The target was an AMP-binding protein from Bacillota, possibly a single domain of it.

Target sequence: MVDIFEEQVRKNPNNIAVIYEKERLTYRELNEKANILAQKLRGMGIKPDDFVAIAAQKSLEMVIGILGVIKAGGAYVPIDPKYPQERILYILSDCKPKSFINI

Starting nanobody, numbered sequentially along the chain: QVQLVESGGGLVQAGGSLRLSCAASRSDLNIVRMGWYRQAPGKQRELVADIYIGRPGDYADSVKGRFTIARDNAKNTAYLQMNSLKPEDTAVYYCNALSIYGSIKELWGQGTQVTVSS

Structure prediction before any mutation:
């Protein structure tokens, strides 16, 4: 997935990659934002296949978050903030993510 | 407002021990994870140890066998026992917590200095 995405960035950097409501990002913009997040995650010591929890509803930030985690080599754990607290507790205590991204 | 209060840092000779404490200002929070990060001068912040409620602690390779993390869930307090300290353990140590009370929030302490002299 990351390889296919990065090929599109090289070929079509100014094409629109994602649209959510009235906001949009080009392939270049999305790649740049995801790389910044990926660098931050690696700087915090994320190792390949580490879980990174993402608390987000649908948004451009969710897409950036997911792509950043994948670029860092991690595995994302989606957390809907509207889940009952017991369910959130179970998911987090079971997966034990190394990092948490709140969007 | 919830705050994390760190204590136990200081100056110690190599081979010595320190015990860090981190307490949340409220005991009625659902804190699912507590942990310790450290940042030495000129280096990026790194995870030292963390502990999820109901689970054993996890440790960075550099501290395994020397550091032990534990928590008192009734007090929302975490402890980091640091034994066999080395000069390379010198850093500011930051407490971190993940709370799920009301909303999912990440909390940070202000940091406590640990200095290990030879």
């Amino acid at each position: 997935m990351v390889d296919i995405f990065e090929e599109q960035v090289r070929k079509n950097p100014n094409n629109i990659a994602v649209i959510y409501e009235k906001e949009r990002l080009t392939y270049r913009e999305l790649n740049e934002k995801a790389n910044i997040l990926a660098q931050k995650l690696r700087g915090m010591g994320i190792k390949p296949d580490d879980f990174v929890a993402i608390a987000a509803q649908k948004s451009l930030e969710m897409v950036i978050g997911i792509l950043g985690v994948i670029k860092a080599g991690g595995a994302y754990v989606p957390i809907d903030p509207k889940y009952p607290q017991e369910r959130i507790l179970y998911i987090l205590s079971d997966c034990k993510p190394k990092s948490f991204i709140n969007i | 407002q919830v705050q994390l209060v760190e204590s136990g840092g200081g100056l110690v000779q190599a081979g010595g021990s320190l015990r860090l404490s981190c307490a949340a200002s409220r005991s009625d929070l659902n804190i699912v994870r507590m942990g310790w990060y450290r940042q030495a001068p000129g280096k990026q912040r790194e995870l030292v140890a963390d502990i999820y409620i109901g689970r054993p602690g996890d440790y960075a390779d550099s501290v395994k066998g020397r550091f032990t993390i534990a928590r008192d869930n009734a007090k929302n307090t975490a402890y980091l026992q640091m034994n066999s300290l080395k000069p390379e353990d010198t850093a500011v140590y930051y407490c971190n917590a993940l709370s799920i009370y009301g909303s999912i929030k990440e909390l940070w302490g202000q940091g406590t200095q640990v200095t290990v002299s030879s």

All structures and binding effects described here were computed, and none were measured.

Round 1 tried Y52F+I100L on the starting design, the first reference, and predicted binding was greatly reduced. Binder Y52, in CDR2, had rested against target L92, S93, K96 and P97 and hydrogen-bonded to the P97 backbone. Binder I100, in CDR3, had covered I88 and L89 on a target helix. The variant could not be placed reliably, so its contacts offered no explanation.

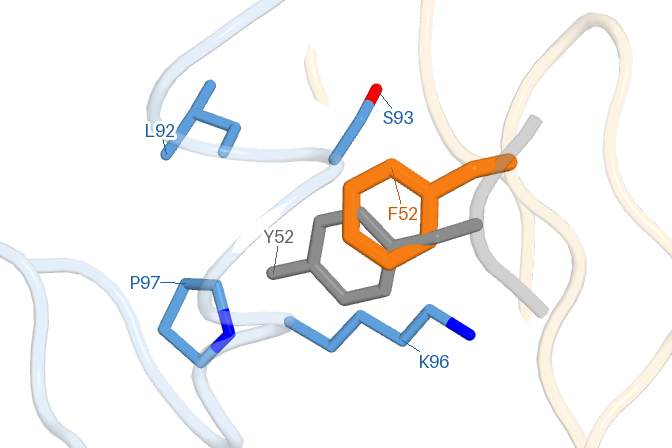
Y52F beside target L92, S93, K96 and P97, with the old side chain gray, the new one orange and target residues blue. Throughout, dashed lines are the polar contacts of just the one model drawn; some don't hold up in repeat predictions, and the text doesn't count them.

In round 2, L98W+I100L improved predicted binding and became the reference. In CDR3, binder L98 had reached only target F100, whereas tryptophan spanned target P97, K98, S99 and F100, where a loop runs into a strand. Binder L100 stayed on target I88 and L89 but lacked the earlier backbone hydrogen bond to Q85. The broad indole ring plausibly supplied the gain, although neither substitution was tested alone.

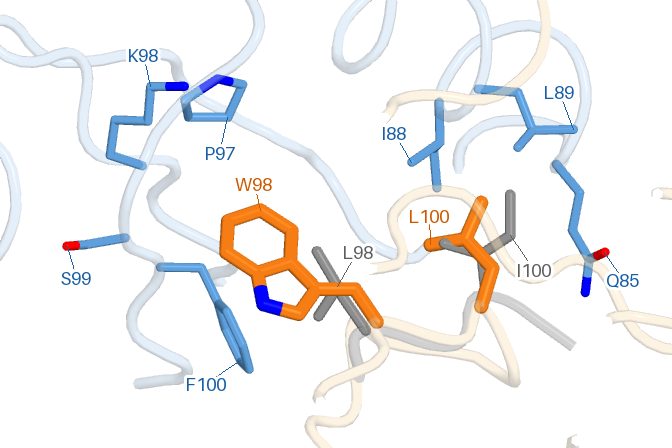
L98W and I100L with target Q85, I88, L89 and P97 through F100.

D58R+I104R, in round 3, was predicted to be very harmful. Binder D58 in CDR2 had formed a salt bridge with target K96, and binder I104 in CDR3 had lain against target L92 and F100. No dependable binding arrangement emerged. The arginines may have set one positive charge beside a lysine and another on a nonpolar patch.

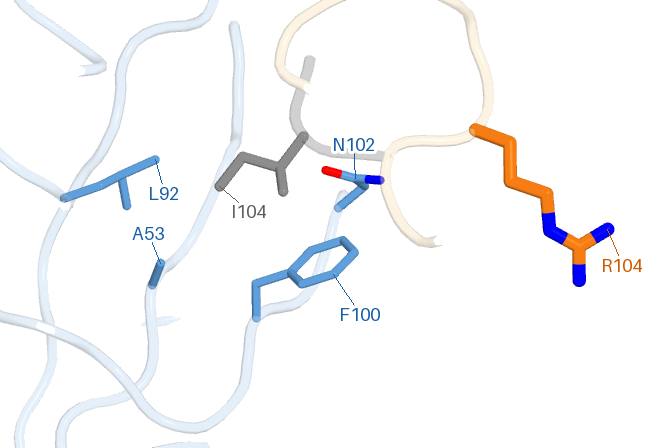
I104R laid onto the earlier design's pose, near target A53, L92, F100 and N102.

Round 4 introduced V32A+I104L, which was predicted to be helpful and was carried forward. In CDR1, binder V32 had pressed against target L89 and L92, which alanine only grazed. Binder L104 preserved the contacts with target L92 and F100 and the backbone hydrogen bond to N102. The contacts did not explain the gain, though an easier fit around target L92 was possible.

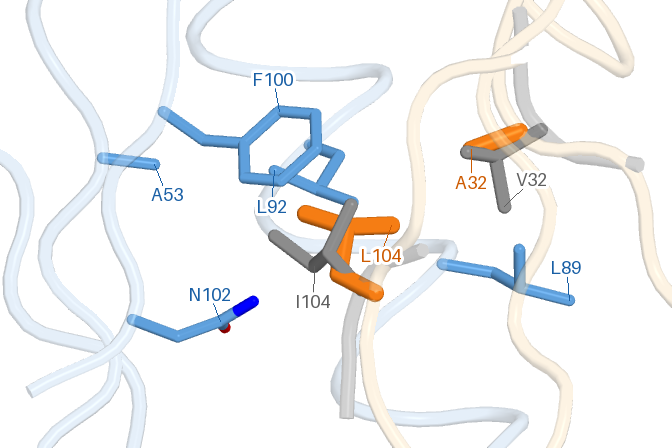
V32A and I104L with target A53, L89, L92, F100 and N102.

With W98F+L104G in round 5, predicted binding was reduced. Binder F98 reached the same target residues as tryptophan, but G104 kept only the backbone bond to target N102, giving up L92 and F100. New contacts from binder L100 to target F100 and from binder E106 to target S99 did not compensate. Both substitutions removed nonpolar surface, the likely cost.

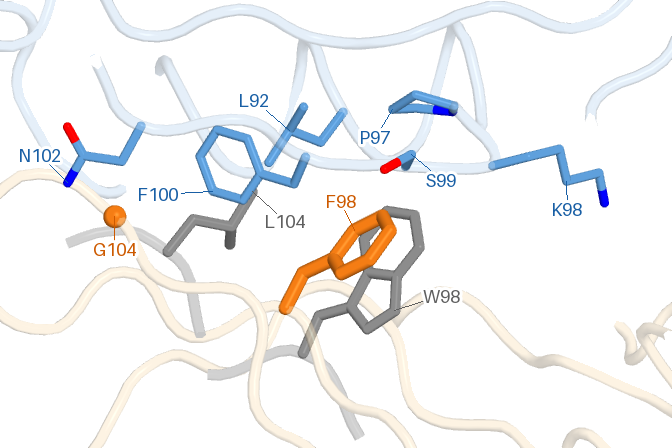
W98F and L104G with target L92, P97 through F100, and N102.

Round 6 paired A32F+Y52F, and predicted binding was sharply reduced. Binder F32 made fuller contact with target L89 and L92, while F52 kept its neighbors but lost the hydrogen bond to target P97. Binder L104 also came away from target L92. A bulky ring at position 32 may have crowded the helix, though its effect was not isolated.

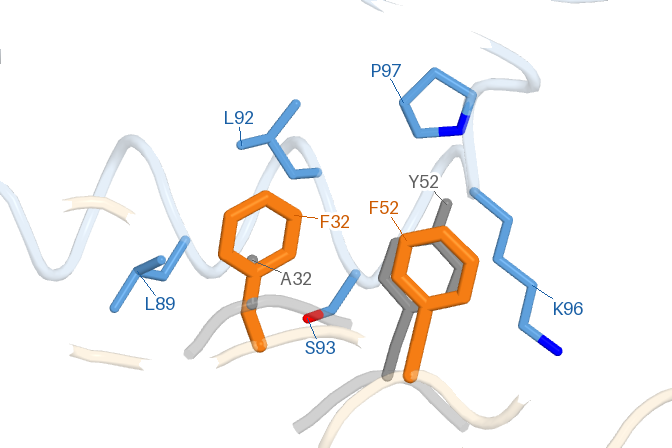
A32F and Y52F with target L89, L92, S93, K96 and P97.

In round 7, A32G+I53W left predicted binding essentially unchanged, and the reference stayed. Binder G32 still only brushed the helix, and W53 in CDR2 met target L89 as isoleucine had. Binder Y52 and G54 gained hydrogen bonds to target K96 and S93, respectively, while the losses included the salt bridge from binder D58 to target K96. These changes may have roughly cancelled.

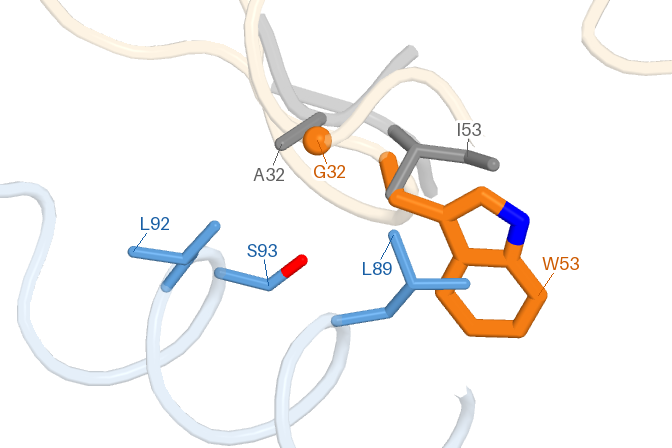
A32G and I53W with target L89, L92 and S93.

Y52F+S99I, in round 8, was predicted to be helpful and became the new reference. Binder F52 remained against target L92, S93, K96 and P97 without the hydroxyl's hydrogen bond, so that bond was dispensable here. Binder position 99, in CDR3, had no persistent target contact before or after, and any contribution from it was probably indirect, perhaps through loop shape. The reference now held both substitutions from round 1, suggesting that their effects depended on the surrounding sequence.

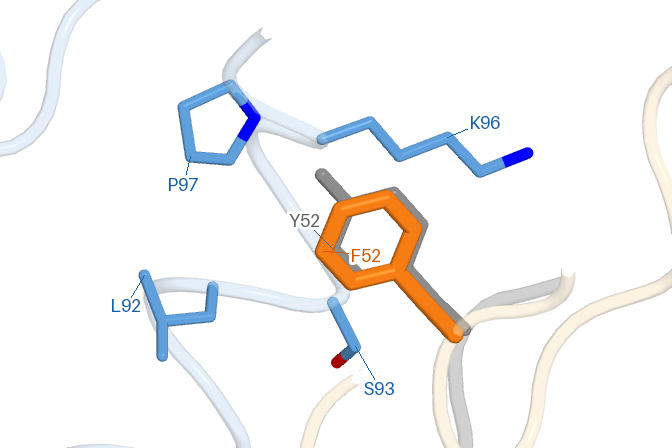
Y52F among target L92, S93, K96 and P97.

Round 9 tested F52D+I53N, which greatly reduced predicted binding. Binder D52 exchanged the ring's broad contact for a salt bridge with target K96, and N53 let go of target L89. Binder A32 also lost target L92, while binder R33 gained a hydrogen bond to the target P97 backbone. The new polar interactions apparently could not replace nonpolar coverage of the helix.

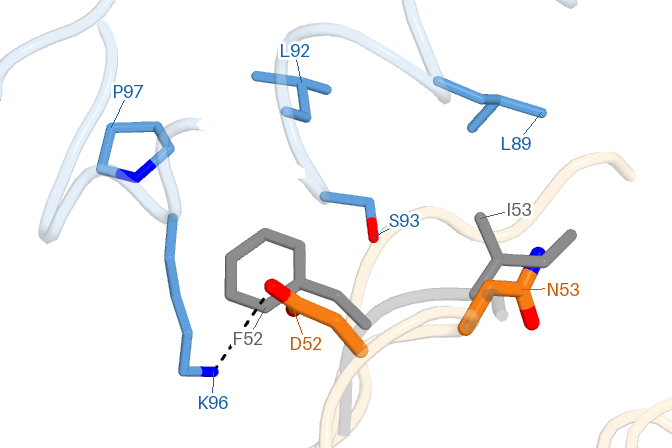
F52D and I53N with target L89, L92, S93, K96 and P97.

In round 10, D58T+E106I was predicted to be harmful. Binder T58 no longer engaged the target, whereas aspartate had paired with target K96. Binder position 106, in CDR3, touched target F100 as either glutamate or isoleucine. Loss of the charge pair was the likelier cause, and the more hydrophobic residue at 106 reached no new partner.

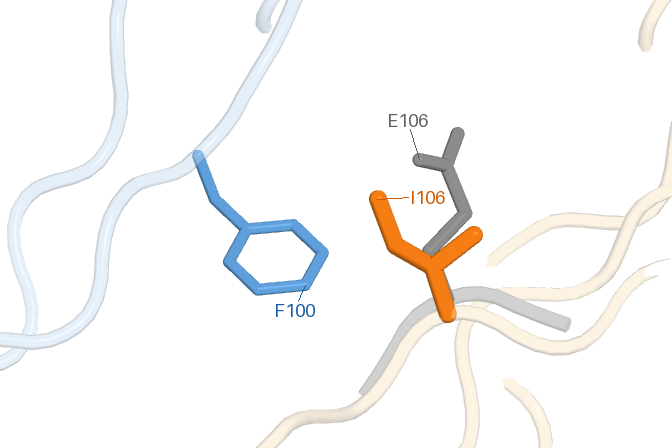
E106I beside target F100.

Round 11 brought F52L+L100A, and predicted binding was much reduced. In the reference, binder F52 bridged the end of the target helix and the following loop, while binder L100 covered target Q85, I88 and L89. The variant had no trustworthy placement. Shrinking both side chains may have weakened two anchors at once.

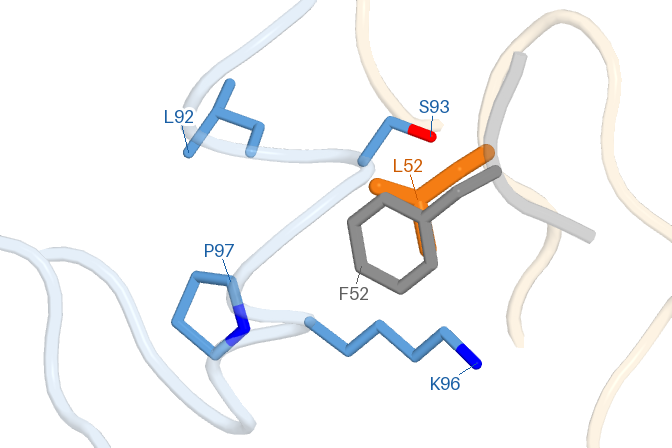
F52L with target L92, S93, K96 and P97.

I53V+L104P reduced predicted binding in round 12. Binder V53 still met target L89. Binder P104 retained target F100 and the backbone bond to N102, but traded target L92 for A55 and P81, and binder L100 gained a backbone hydrogen bond to target Q85. Leaving L92, or stiffening CDR3 with proline, may have outweighed the additions.

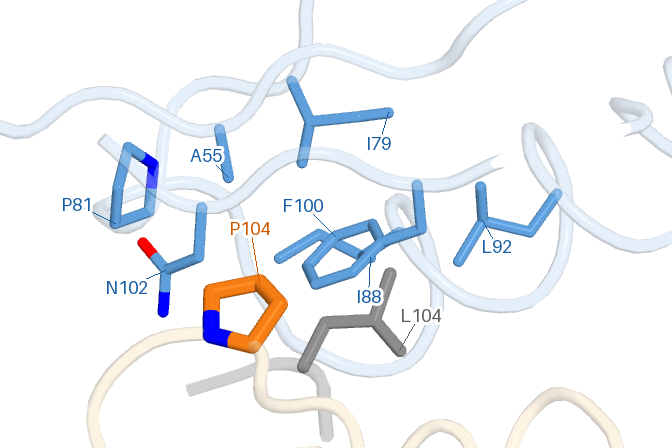
L104P with target A55, I79, P81, I88, L92, F100 and N102.

Round 13 restored two starting residues through A32V+F52Y, a change predicted to be harmful. Binder V32 added target L89 to its contact with L92, and Y52 recovered the hydrogen bond to the target P97 backbone. Binder N30, however, lost target L89, perhaps displaced by valine. The result favored alanine and phenylalanine as a pair without separating their contributions.

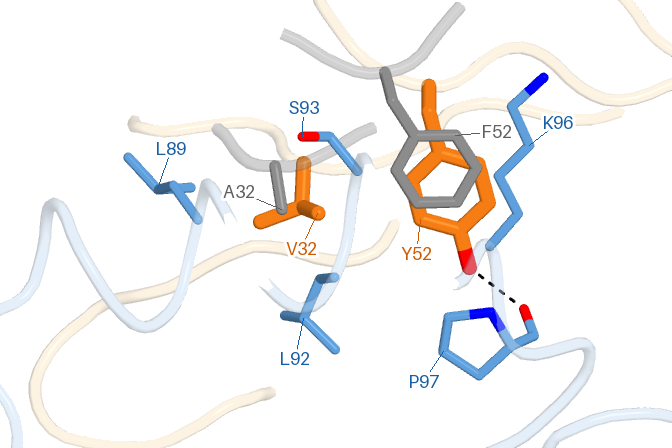
A32V and F52Y with target L89, L92, S93, K96 and P97.

In round 14, D58N+L104A was predicted to be strongly harmful. Asparagine resembles aspartate in shape but is neutral, and binder N58 lost the salt bridge to target K96. Binder A104 kept target F100 and N102 but fell short of L92. Binder I53, R55 and W98 also shed contacts, suggesting that the paired losses loosened the wider interface.

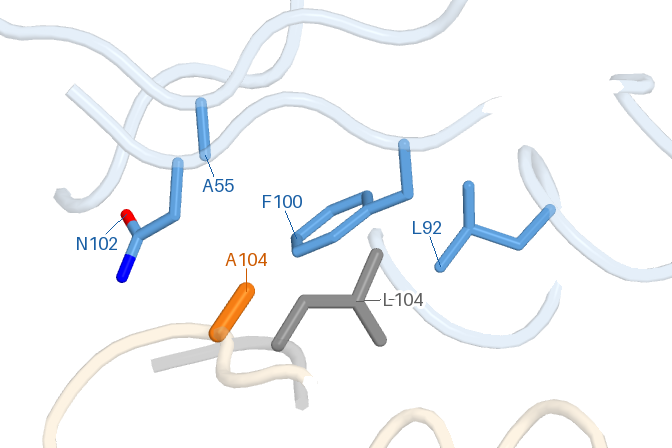
L104A with target A55, L92, F100 and N102.

With L100R+S103T in round 15, predicted binding was reduced. Binder R100 stayed on target I88 and hydrogen-bonded to the backbones of target P81 and Y83, but left Q85 and L89. Binder I53 lost target L89 too. Binder position 103, in CDR3, only skimmed target N102 either way, so uncovering the hydrophobic helix face seemed the more probable cause.

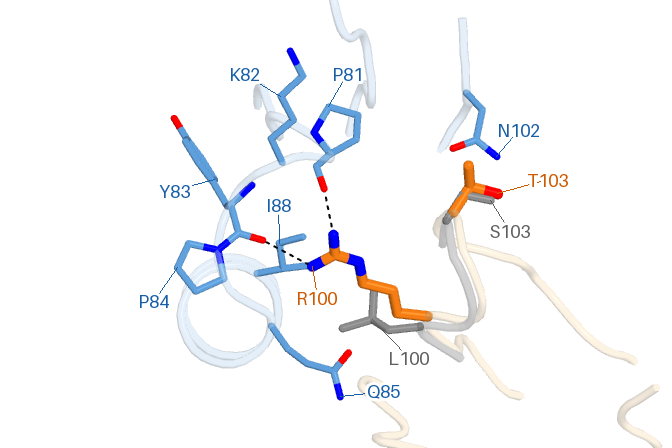
L100R and S103T with target P81 through Q85, I88 and N102.

Round 16 combined F52L+S103P and greatly reduced predicted binding. Of the ring's former partners, binder L52 retained only target L92, while binder P103 met target P81. The nanobody shifted, with its framework residues Y37, Q44 and R45 bonding to the target backbone at K98, R42 and G43. As in round 11, leucine seemed a poor replacement for the ring, although proline could also have driven the movement.

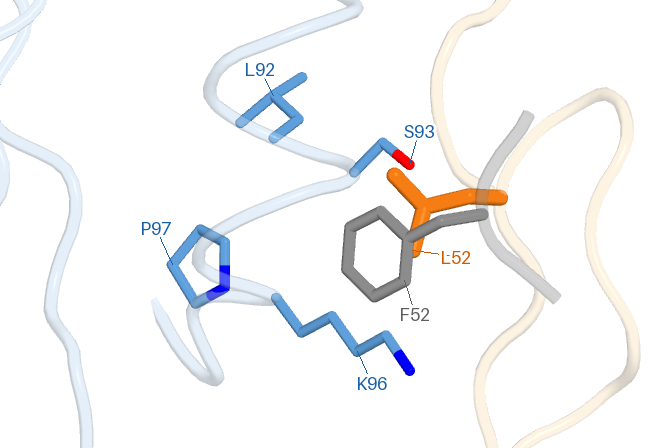
F52L near target L92, S93, K96 and P97.

I31R+S103G, in round 17, was predicted to be harmful. Binder I31 in CDR1 had lightly touched target L89, as binder S103 had target N102, and neither replacement held a lasting contact. Such faint contacts explained little, and altered loop shape or flexibility may have mattered more.

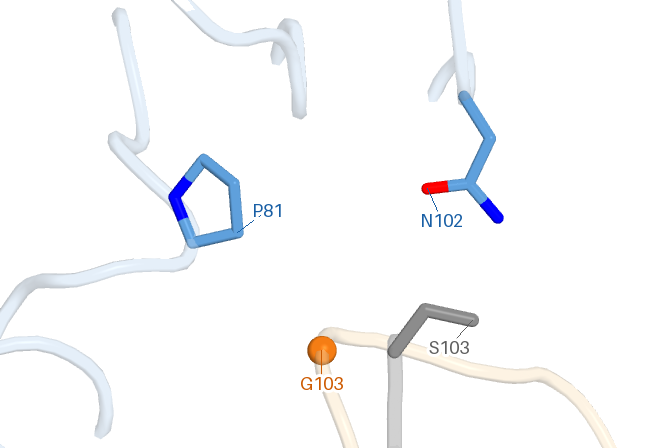
S103G with target P81 and N102.

The best design was the reference from round 8, carrying V32A+Y52F+L98W+S99I+I100L+I104L. Its predicted binding was greatly improved over the start, and its interface was modelled with moderate confidence.

Final sequence: QVQLVESGGGLVQAGGSLRLSCAASRSDLNIARMGWYRQAPGKQRELVADIFIGRPGDYADSVKGRFTIARDNAKNTAYLQMNSLKPEDTAVYYCNAWILYGSLKELWGQGTQVTVSS

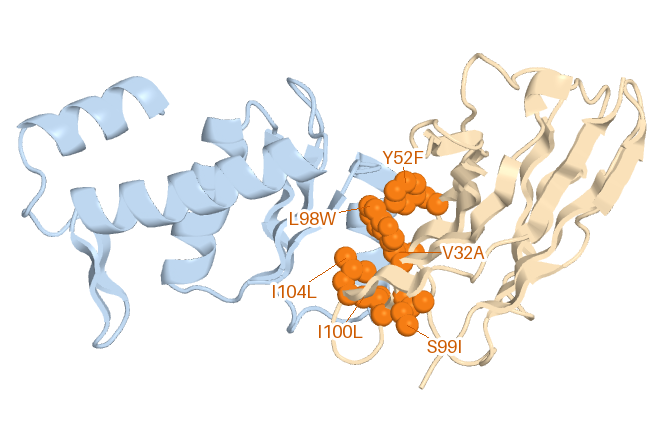
The whole final complex, with the target pale blue, the binder pale orange and side chains that differ from the start as orange spheres.

Overall, the predictions favored a binder that covered the target's nonpolar surface, from I88, L89 and L92 on the helix across P97 to F100 on the strand. Because substitutions came in pairs, the preferences at single positions were inferred. Binder positions 52 and 98 suited aromatic rings, with phenylalanine at the end of the target helix and tryptophan along target P97 through F100. Leucine suited binder position 100, over target I88 and L89, and position 104, where it joined target L92 and F100 while its backbone bonded to N102. A small alanine at binder position 32 and a negative charge at 58, facing target K96, completed the preferred pattern.

On the binder, the predictions disfavored bulk at 32, losing the ring at 52, removing or reversing the charge at 58, and tiny or positively charged residues at 100 and 104. Variants with proline at 103 or 104 also fared poorly. Added hydrogen bonds or salt bridges did not improve predicted binding when they came at the expense of the nonpolar contacts.